A minibinder for bacterial arsenate reductase

The surface of arsenate reductase covered by this binder is made mostly of loops, with a short stretch of helix at one side. It presents arginine and lysine side chains, a proline and exposed backbone groups. The binder, a 92-residue miniprotein, meets it with its first helix and the loop that precedes it.

Target sequence: MAKLDWMYHRKNCQTCQKTDGYLERKGISVNTIVDCKKEPMTFPEAKSLLKGVKKLYATKGTKVVEVDMASKPADPELISLMIGPSGKLRAPTIKNGDVLVIGFNEDMYGKALAGKK

Starting binder sequence: SINLAGYSKADLEQFAEDHIDSLEKIFGGKKDEEEISKSKVSPEDLAKVKKRLRNLKAGLPYLEADPDPNKNLIKMVKRWIKIAEKVIAFNQ

Structure prediction before any mutation:
Amino acid sequence: MAKLDWMYHRKNCQTCQKTDGYLERKGISVNTIVDCKKEPMTFPEAKSLLKGVKKLYATKGTKVVEVDMASKPADPELISLMIGPSGKLRAPTIKNGDVLVIGFNEDMYGKALAGKK
Amino acid sequence: SINLAGYSKADLEQFAEDHIDSLEKIFGGKKDEEEISKSKVSPEDLAKVKKRLRNLKAGLPYLEADPDPNKNLIKMVKRWIKIAEKVIAFNQ
Repeated sequence: MAKLDWMYHRKNCQTCQKTDGYLERKGISVNTIVDCKKEPMTFPEAKSLLKGVKKLYATKGTKVVEVDMASKPADPELISLMIGPSGKLRAPTIKNGDVLVIGFNEDMYGKALAGKK
Repeated sequence: SINLAGYSKADLEQFAEDHIDSLEKIFGGKKDEEEISKSKVSPEDLAKVKKRLRNLKAGLPYLEADPDPNKNLIKMVKRWIKIAEKVIAFNQ
């Protein structure tokens, strides 16, 4: 995969810099990058990202949570995965095809972004 | 009192930066620290300053406890805590 659709990014975030390094090492570019400082997203706004998404990957602490959207996860579960303590969408977040990927984990990226489910 | 337990390093950093951004909007971002510290603010803005101060103070120990601390962010958080305390005192 040479190009991802969309990324939510914060410039001075160390975790976002880890995403930047991963994408650079893999030769992956991103079509659309949104600066989270300029365009903060609360849950109602962030929920629109789930349109067309079949699989959600999110870091939670040191673990990765995978959610099949066919299970119709309730809003409290989605909020716990997507929304940080300030009430805004976590950065980094990547949407590509039918996959949404929240946070950074190298194994998660390998699974979610390599054109696999 | 906000519960910050269980949030990642990135989430806690974003939390701190969001509250700093809110404080910067109140004061326009152009004023030096001394000018900001002596600013009269509306009761509505003073309530916002108090809220941001509480949240920055709540988050600071988590930033400092990280095994690889974001030193620049911690410095900014401490700076804004000091400024916000002075603004509150000036507007009592």

At the start, binder Leu4, Tyr7 and Phe15 gather around target Pro85. Binder Asp11 pairs with target Arg90, while binder Glu17, Asp18 and Asp21 all form salt bridges with target Arg10. All structures here are computed, and the effect of each mutation is inferred from a prediction rather than measured. Every trial mutates the best design so far, called the template, and is compared with it.

The first trial makes Asp21→Gln in the binder's first helix, and predicted affinity is about the same. The aspartate has salt bridges to target Arg10 and Lys37. The neutral glutamine gives these up, but still lies against Lys37 and hydrogen-bonds to its backbone, while binder Glu13 picks up a salt bridge to Arg10. These gains may offset the loss. The template is unchanged.

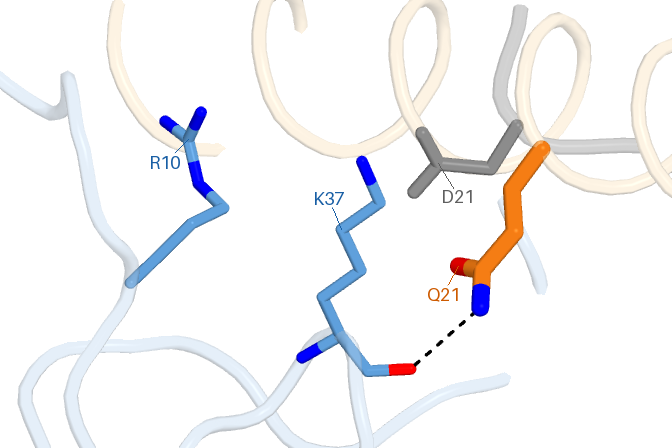
Asp21→Gln beside target Arg10 and Lys37, with the old side chain in gray, the new one in orange and target residues in blue. Only one of the repeated predictions is pictured each time, with dashes for its possible hydrogen bonds; the discussion ignores those that don't recur across predictions.

The next trial combines Leu4→Ala, Lys9→Met, Ala10→Val and Asp18→Glu. Computed binding falls sharply, and the binder can no longer be placed reliably. In the template, Leu4 rests on target Pro85, Lys9 hydrogen-bonds to target Gln14, Ala10 sits against target Thr15, and Asp18 engages target Arg10 and Ser86. With all of these disturbed at once, no single mutation can be blamed, and none is kept.

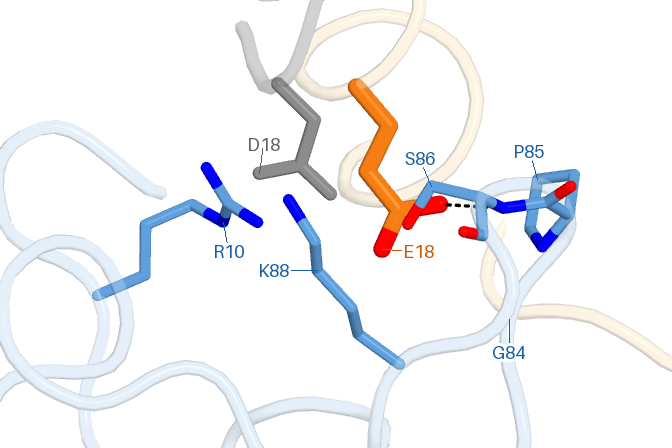
Asp18→Glu with target Arg10, Gly84, Pro85, Ser86 and Lys88.

Asp21→Gly leaves computed binding essentially level. Glycine has no side chain to reach target Arg10 or Lys37, and makes no lasting contact with the target. Asp21 therefore seems dispensable in this template, perhaps because binder Glu17 and Asp18 also supply negative charge to Arg10. The aspartate stays.

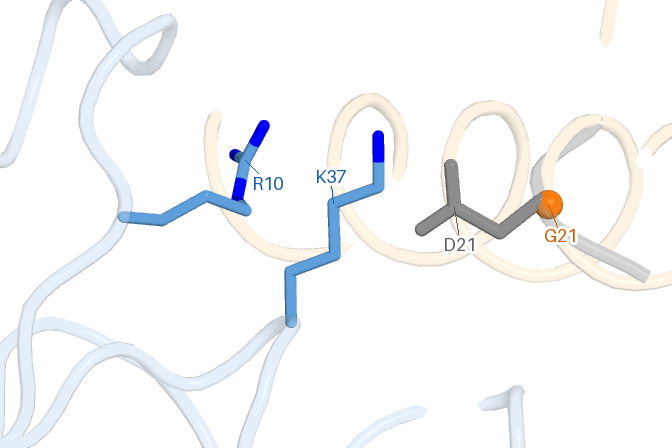
Asp21→Gly near target Arg10 and Lys37.

With Glu17→Met, one turn earlier in the helix, predicted affinity is higher. The glutamate both lies against target Arg10 and pairs with its charge. Methionine keeps the packing and extends it to target Cys13, a suitable neighbor for a flexible nonpolar chain. This added contact apparently outweighs the lost salt bridge, even though binder Lys9 also loses its hydrogen bond to target Gln14 and binder Asp11 its packing on target Arg90. The variant becomes the template.

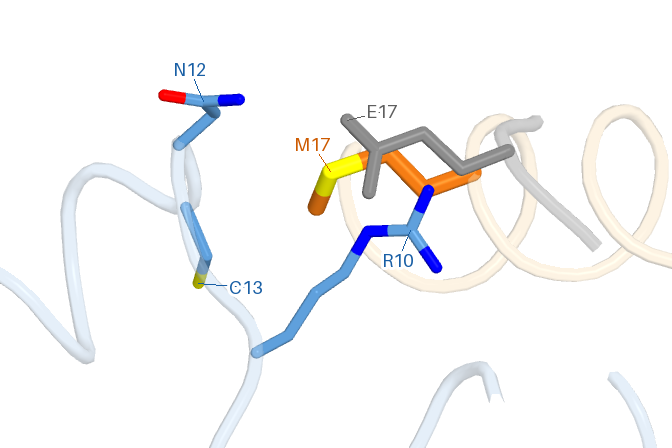
Glu17→Met with target Arg10, Asn12 and Cys13.

Leu4→Phe, in the binder's opening loop, lowers predicted affinity. Leucine nestles against target Pro85, whereas phenylalanine finds no stable contact with the target. Aromatic rings often stack well on proline, but this one may be too large or rigid for the available space. The return of the hydrogen bond from binder Lys9 to target Gln14 does not make up the difference, and Leu4 is retained.

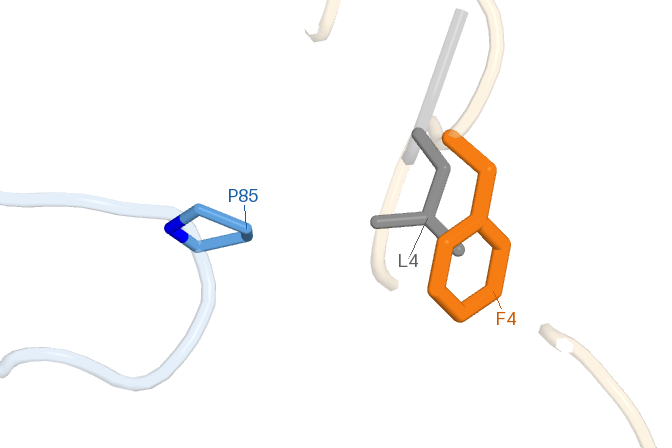
Leu4→Phe beside target Pro85.

The trial of Glu13→Gln sends computed binding up. The glutamate only grazes target Gln14, while the glutamine forms a hydrogen bond with it. The two side chains are nearly the same size, but an amide can donate as well as accept hydrogen bonds, which probably makes it the better partner for another amide. Gln13 joins Met17 in the template.

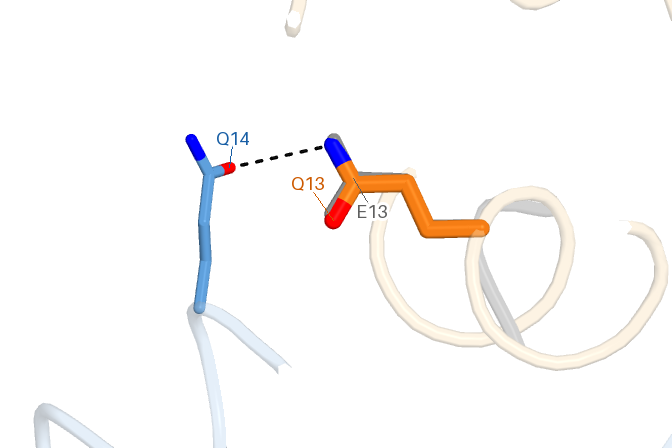
Glu13→Gln beside target Gln14.

When Ile2→Thr, Gln13→Ala and Phe15→Lys are made together, predicted affinity is far lower, and no dependable binding pose emerges. Ile2 and Phe15 both cover target Pro85 in the template, with Phe15 also touching target Ser86, so their replacements bring polarity and charge to a largely nonpolar contact. Alanine cannot make the hydrogen bond to target Gln14. Any of these changes could contribute, and all are discarded.

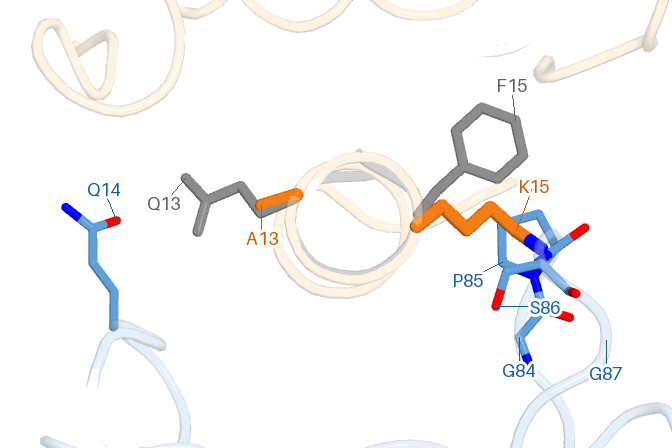
Gln13→Ala and Phe15→Lys, laid onto the template's pose, with target Gln14, Gly84, Pro85, Ser86 and Gly87.

Asp11→Gln takes computed binding steeply down and leaves the binder's position uncertain. The aspartate, early in the first helix, forms a salt bridge with target Arg90 and lies against target Pro85. Glutamine is both neutral and longer, so the lost charge pair is a likely cause, although crowding could add to it. The same substitution that is tolerated at position 21 is costly here, and the template keeps Asp11.

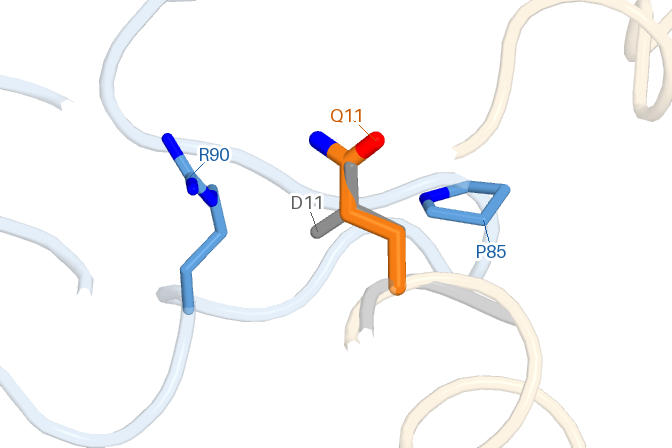
Asp11→Gln, laid onto the template's pose, with target Pro85 and Arg90.

For Ile2→Leu, predicted affinity is much lower, again without a reliable pose. Isoleucine, near the tip of the opening loop, rests on target Pro85. Leucine is just as large and similarly hydrophobic, but branches one carbon farther from the backbone. Shape may matter to the loop's fit, though the contacts do not explain so large an effect. Ile2 remains.

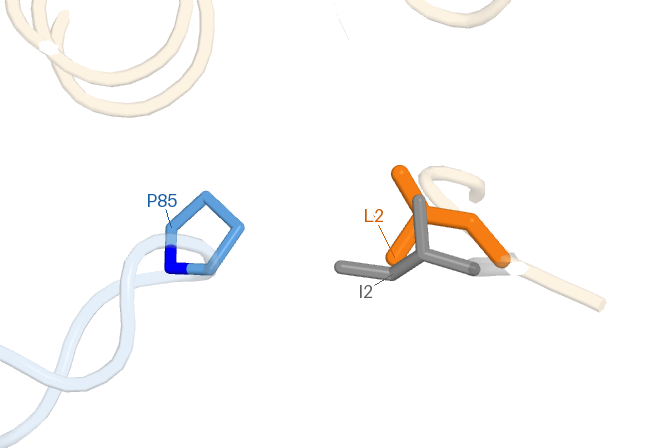
Ile2→Leu beside target Pro85.

Lys25→Glu reverses a charge farther along the first helix, and computed binding goes down. The lysine brushes target Lys37, Lys38 and Pro40. An acid might seem a natural match for those lysines, yet the glutamate makes no persistent contact, and binder Ile2 also slips off target Pro85. Nearby opposite charges evidently do not guarantee a salt bridge. The mutation is dropped.

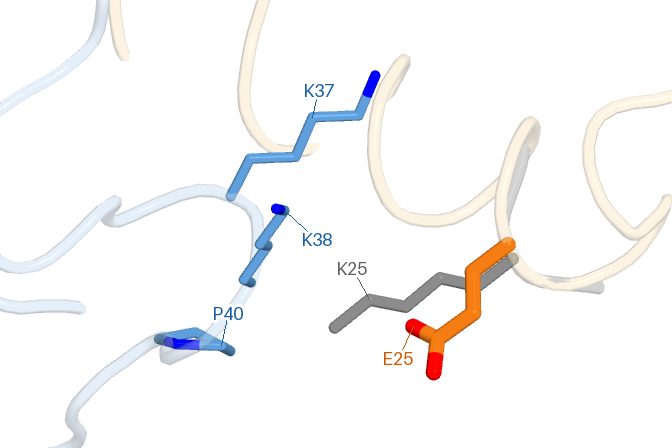
Lys25→Glu near target Lys37, Lys38 and Pro40.

Ser22→Asp, a turn back along the helix, raises predicted affinity. The serine has no regular partner on the target, but the aspartate forms a salt bridge with target Lys88. Binder His19 loses its packing against target Ser86, a cost that the new charge pair appears to more than cover. Asp22 is carried forward.

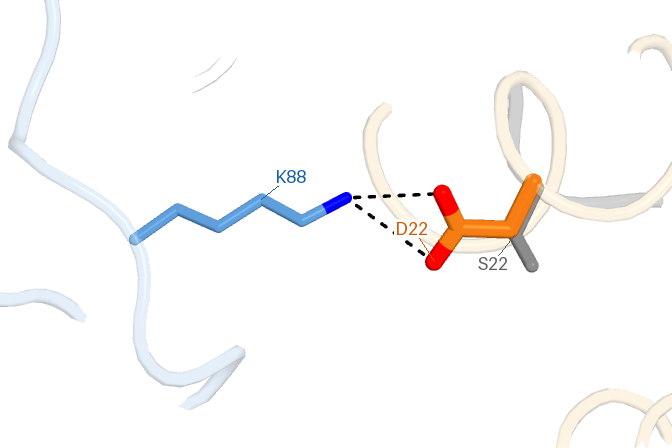
Ser22→Asp beside target Lys88.

Computed binding hardly moves with Lys71→Leu. This position lies in the binder's fourth helix, and neither side chain keeps any contact with the target, which fits the lack of effect. The template stays as it is.

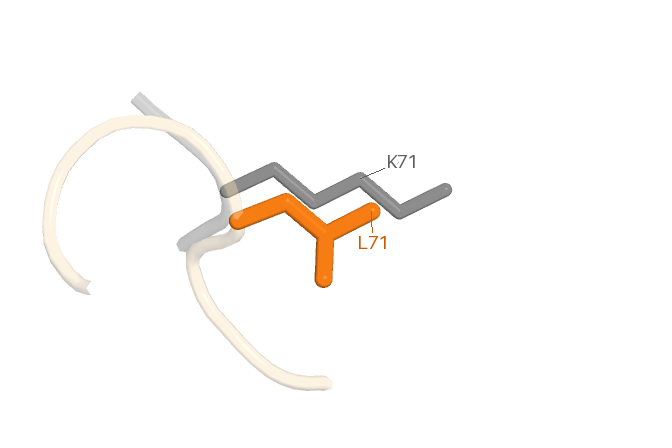
Lys71→Leu, with no target residue close enough to be drawn.

The next trial makes Asp21→Ser, and predicted affinity is far lower, with the binder no longer settling into a clear pose. The aspartate pairs with target Arg10 and lies against target Lys37. Loss of its charge or bulk cannot be the whole explanation, since glutamine and glycine are tolerated in the starting design. The template has changed, however. With Met17 in place of glutamate, Arg10 has less acidic support, and Asp21 may matter more. It is kept.

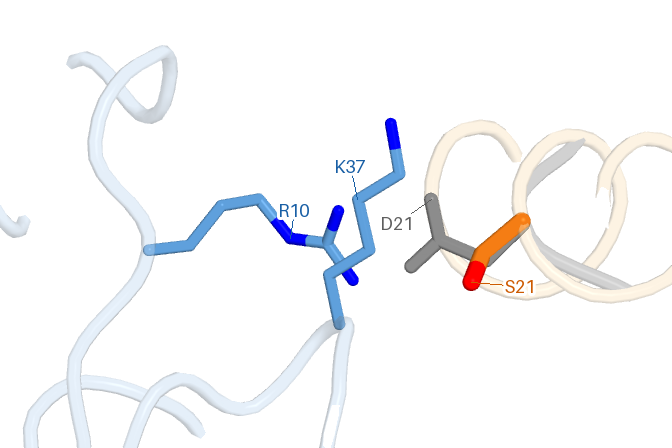
Asp21→Ser, laid onto the template's pose, with target Arg10 and Lys37.

Lys75→Arg, Met76→Asp and Ala89→Lys are tried together in the fourth helix, and computed binding goes up. None of these positions holds a contact with the target before or after, so the contacts do not account for the gain. An indirect effect on the binder's fold or surface charge is possible. All three enter the template.

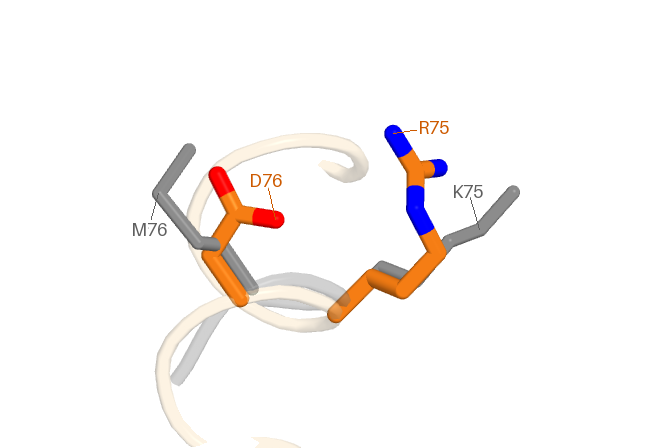
Lys75→Arg and Met76→Asp, with no target residue close enough to be drawn.

The combination of Met17→Glu, His19→Ile, Lys25→Arg and Asn55→Asp gives higher predicted affinity. Glu17 restores the salt bridge to target Arg10 and gives up the packing on target Cys13. Arg25 keeps the hydrogen bond that Lys25 by now makes to the backbone of target Lys37, and adds contact with target Pro40, although it comes near the like charge of target Lys88. Ile19, like the histidine, only skims target Ser86, and position 55, in the third helix, stays clear of the target. The gain belongs to the group and does not show that glutamate now beats methionine. All four mutations are adopted.

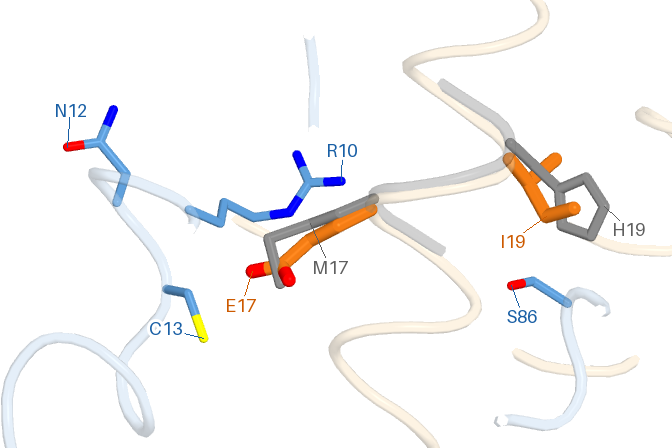
Met17→Glu and His19→Ile with target Arg10, Asn12, Cys13 and Ser86.

With Leu4→Ser, Ala10→Val, Phe15→Val and Arg25→Val, computed binding drops a long way, and no trustworthy pose remains. The smaller residues at positions 4 and 15 offer less surface to target Pro85, and valine cannot reach out as Arg25 does toward target Lys37 and Pro40. Position 10, in light contact with target Thr15, gains bulk. Valine is also a relatively poor helix former. These possible causes cannot be separated, and the set is rejected.

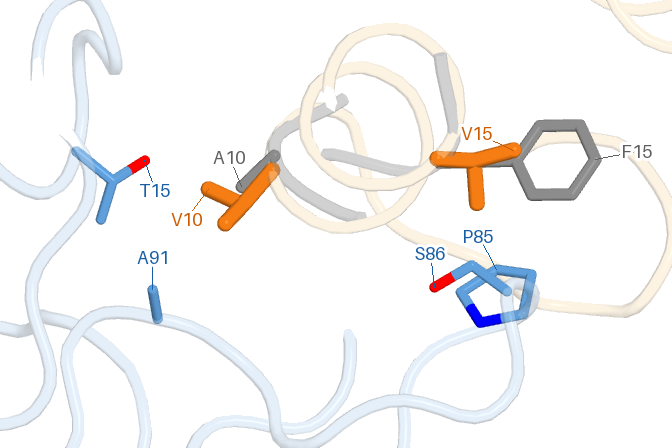
Phe15→Val and Ala10→Val with target Thr15, Pro85, Ser86 and Ala91.

Predicted affinity is much lower after Asp22→Leu. The salt bridge with target Lys88 disappears, and leucine finds no contact to replace it. Binder Arg25 is also no longer close to Lys88, but relief from that like charge does not compensate. Together with the earlier gain over serine, this suggests that position 22 is valuable for its negative charge. Asp22 stays.

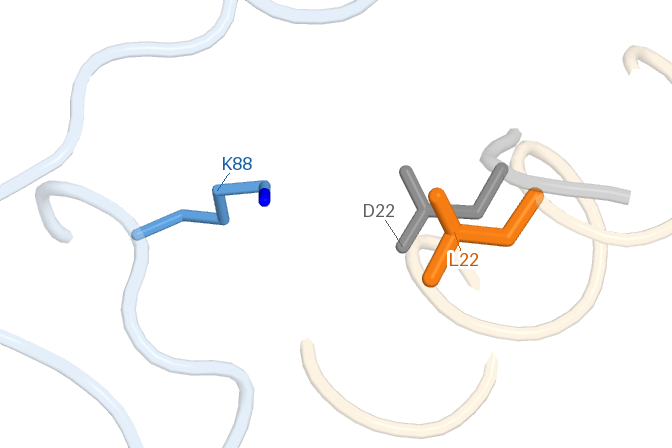
Asp22→Leu beside target Lys88.

Asp18→Glu, this time on its own, makes computed binding go down markedly. The aspartate forms a salt bridge with target Arg10, hydrogen-bonds to target Ser86, and lies against Ser86 and Lys88. Glutamate keeps the packing but loses both polar interactions. Since the charge is unchanged, the extra methylene probably carries the carboxylate out of position. The mutation may also have contributed to the loss in the second trial, and it is not kept.

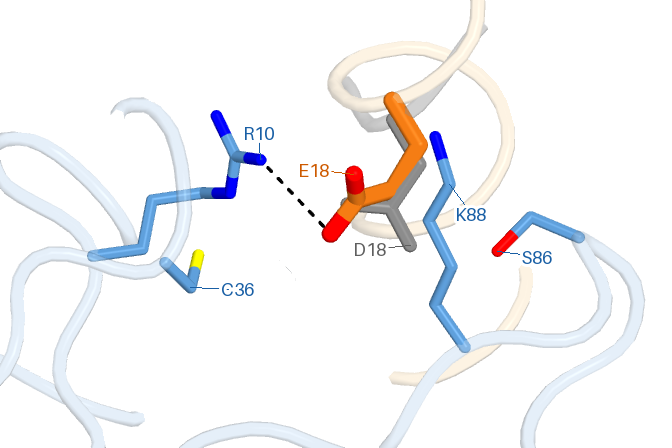
Asp18→Glu with target Arg10, Cys36, Ser86 and Lys88.

The best design overall is the template formed by the fifteenth trial. It carries Glu13→Gln, His19→Ile, Ser22→Asp, Lys25→Arg, Asn55→Asp, Lys75→Arg, Met76→Asp and Ala89→Lys, with position 17 back at its original glutamate. Its predicted affinity is far higher than that of the starting design, and its interface is modelled with confidence.

Final binder sequence: SINLAGYSKADLQQFAEDIIDDLERIFGGKKDEEEISKSKVSPEDLAKVKKRLRDLKAGLPYLEADPDPNKNLIRDVKRWIKIAEKVIKFNQ

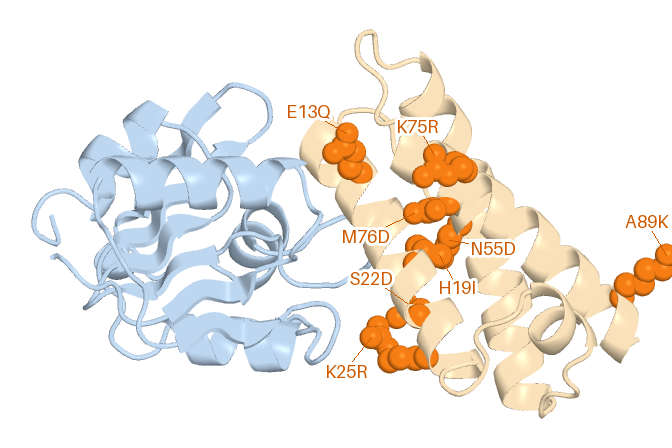
The whole final complex, with the target in pale blue, the binder in pale orange and the side chains that differ from the start as orange spheres.

For this target, the predictions favor a binder that combines a fitted nonpolar cluster with well-placed acids. Binder Ile2, Leu4, Tyr7 and Phe15 cover target Pro85. Aspartates belong at binder position 11 for target Arg90, at 18 for target Arg10 and Ser86, and at 22 for target Lys88. Asp21 also serves Arg10 and is best retained, though its importance seems to depend on the rest of the sequence. Position 17 accepts either glutamate for charge pairing or methionine for packing.

Around these contacts, the predictions favor an amide at binder position 13 for target Gln14, and a long basic side chain at 25 for the backbone of target Lys37. Binder Gln14, which hydrogen-bonds to the backbone of target Leu89 and Ala91, and binder Glu24, which pairs with Lys37, are part of the final interface but are untested, as is Tyr7. The changes to avoid are reshaping the residues around Pro85, removing the charge at 11 or 22, lengthening Asp18, and placing an acid at 25. Even conservative substitutions can sharply lower predicted affinity on this surface, where the shape and reach of a side chain appear to matter as much as its chemical class.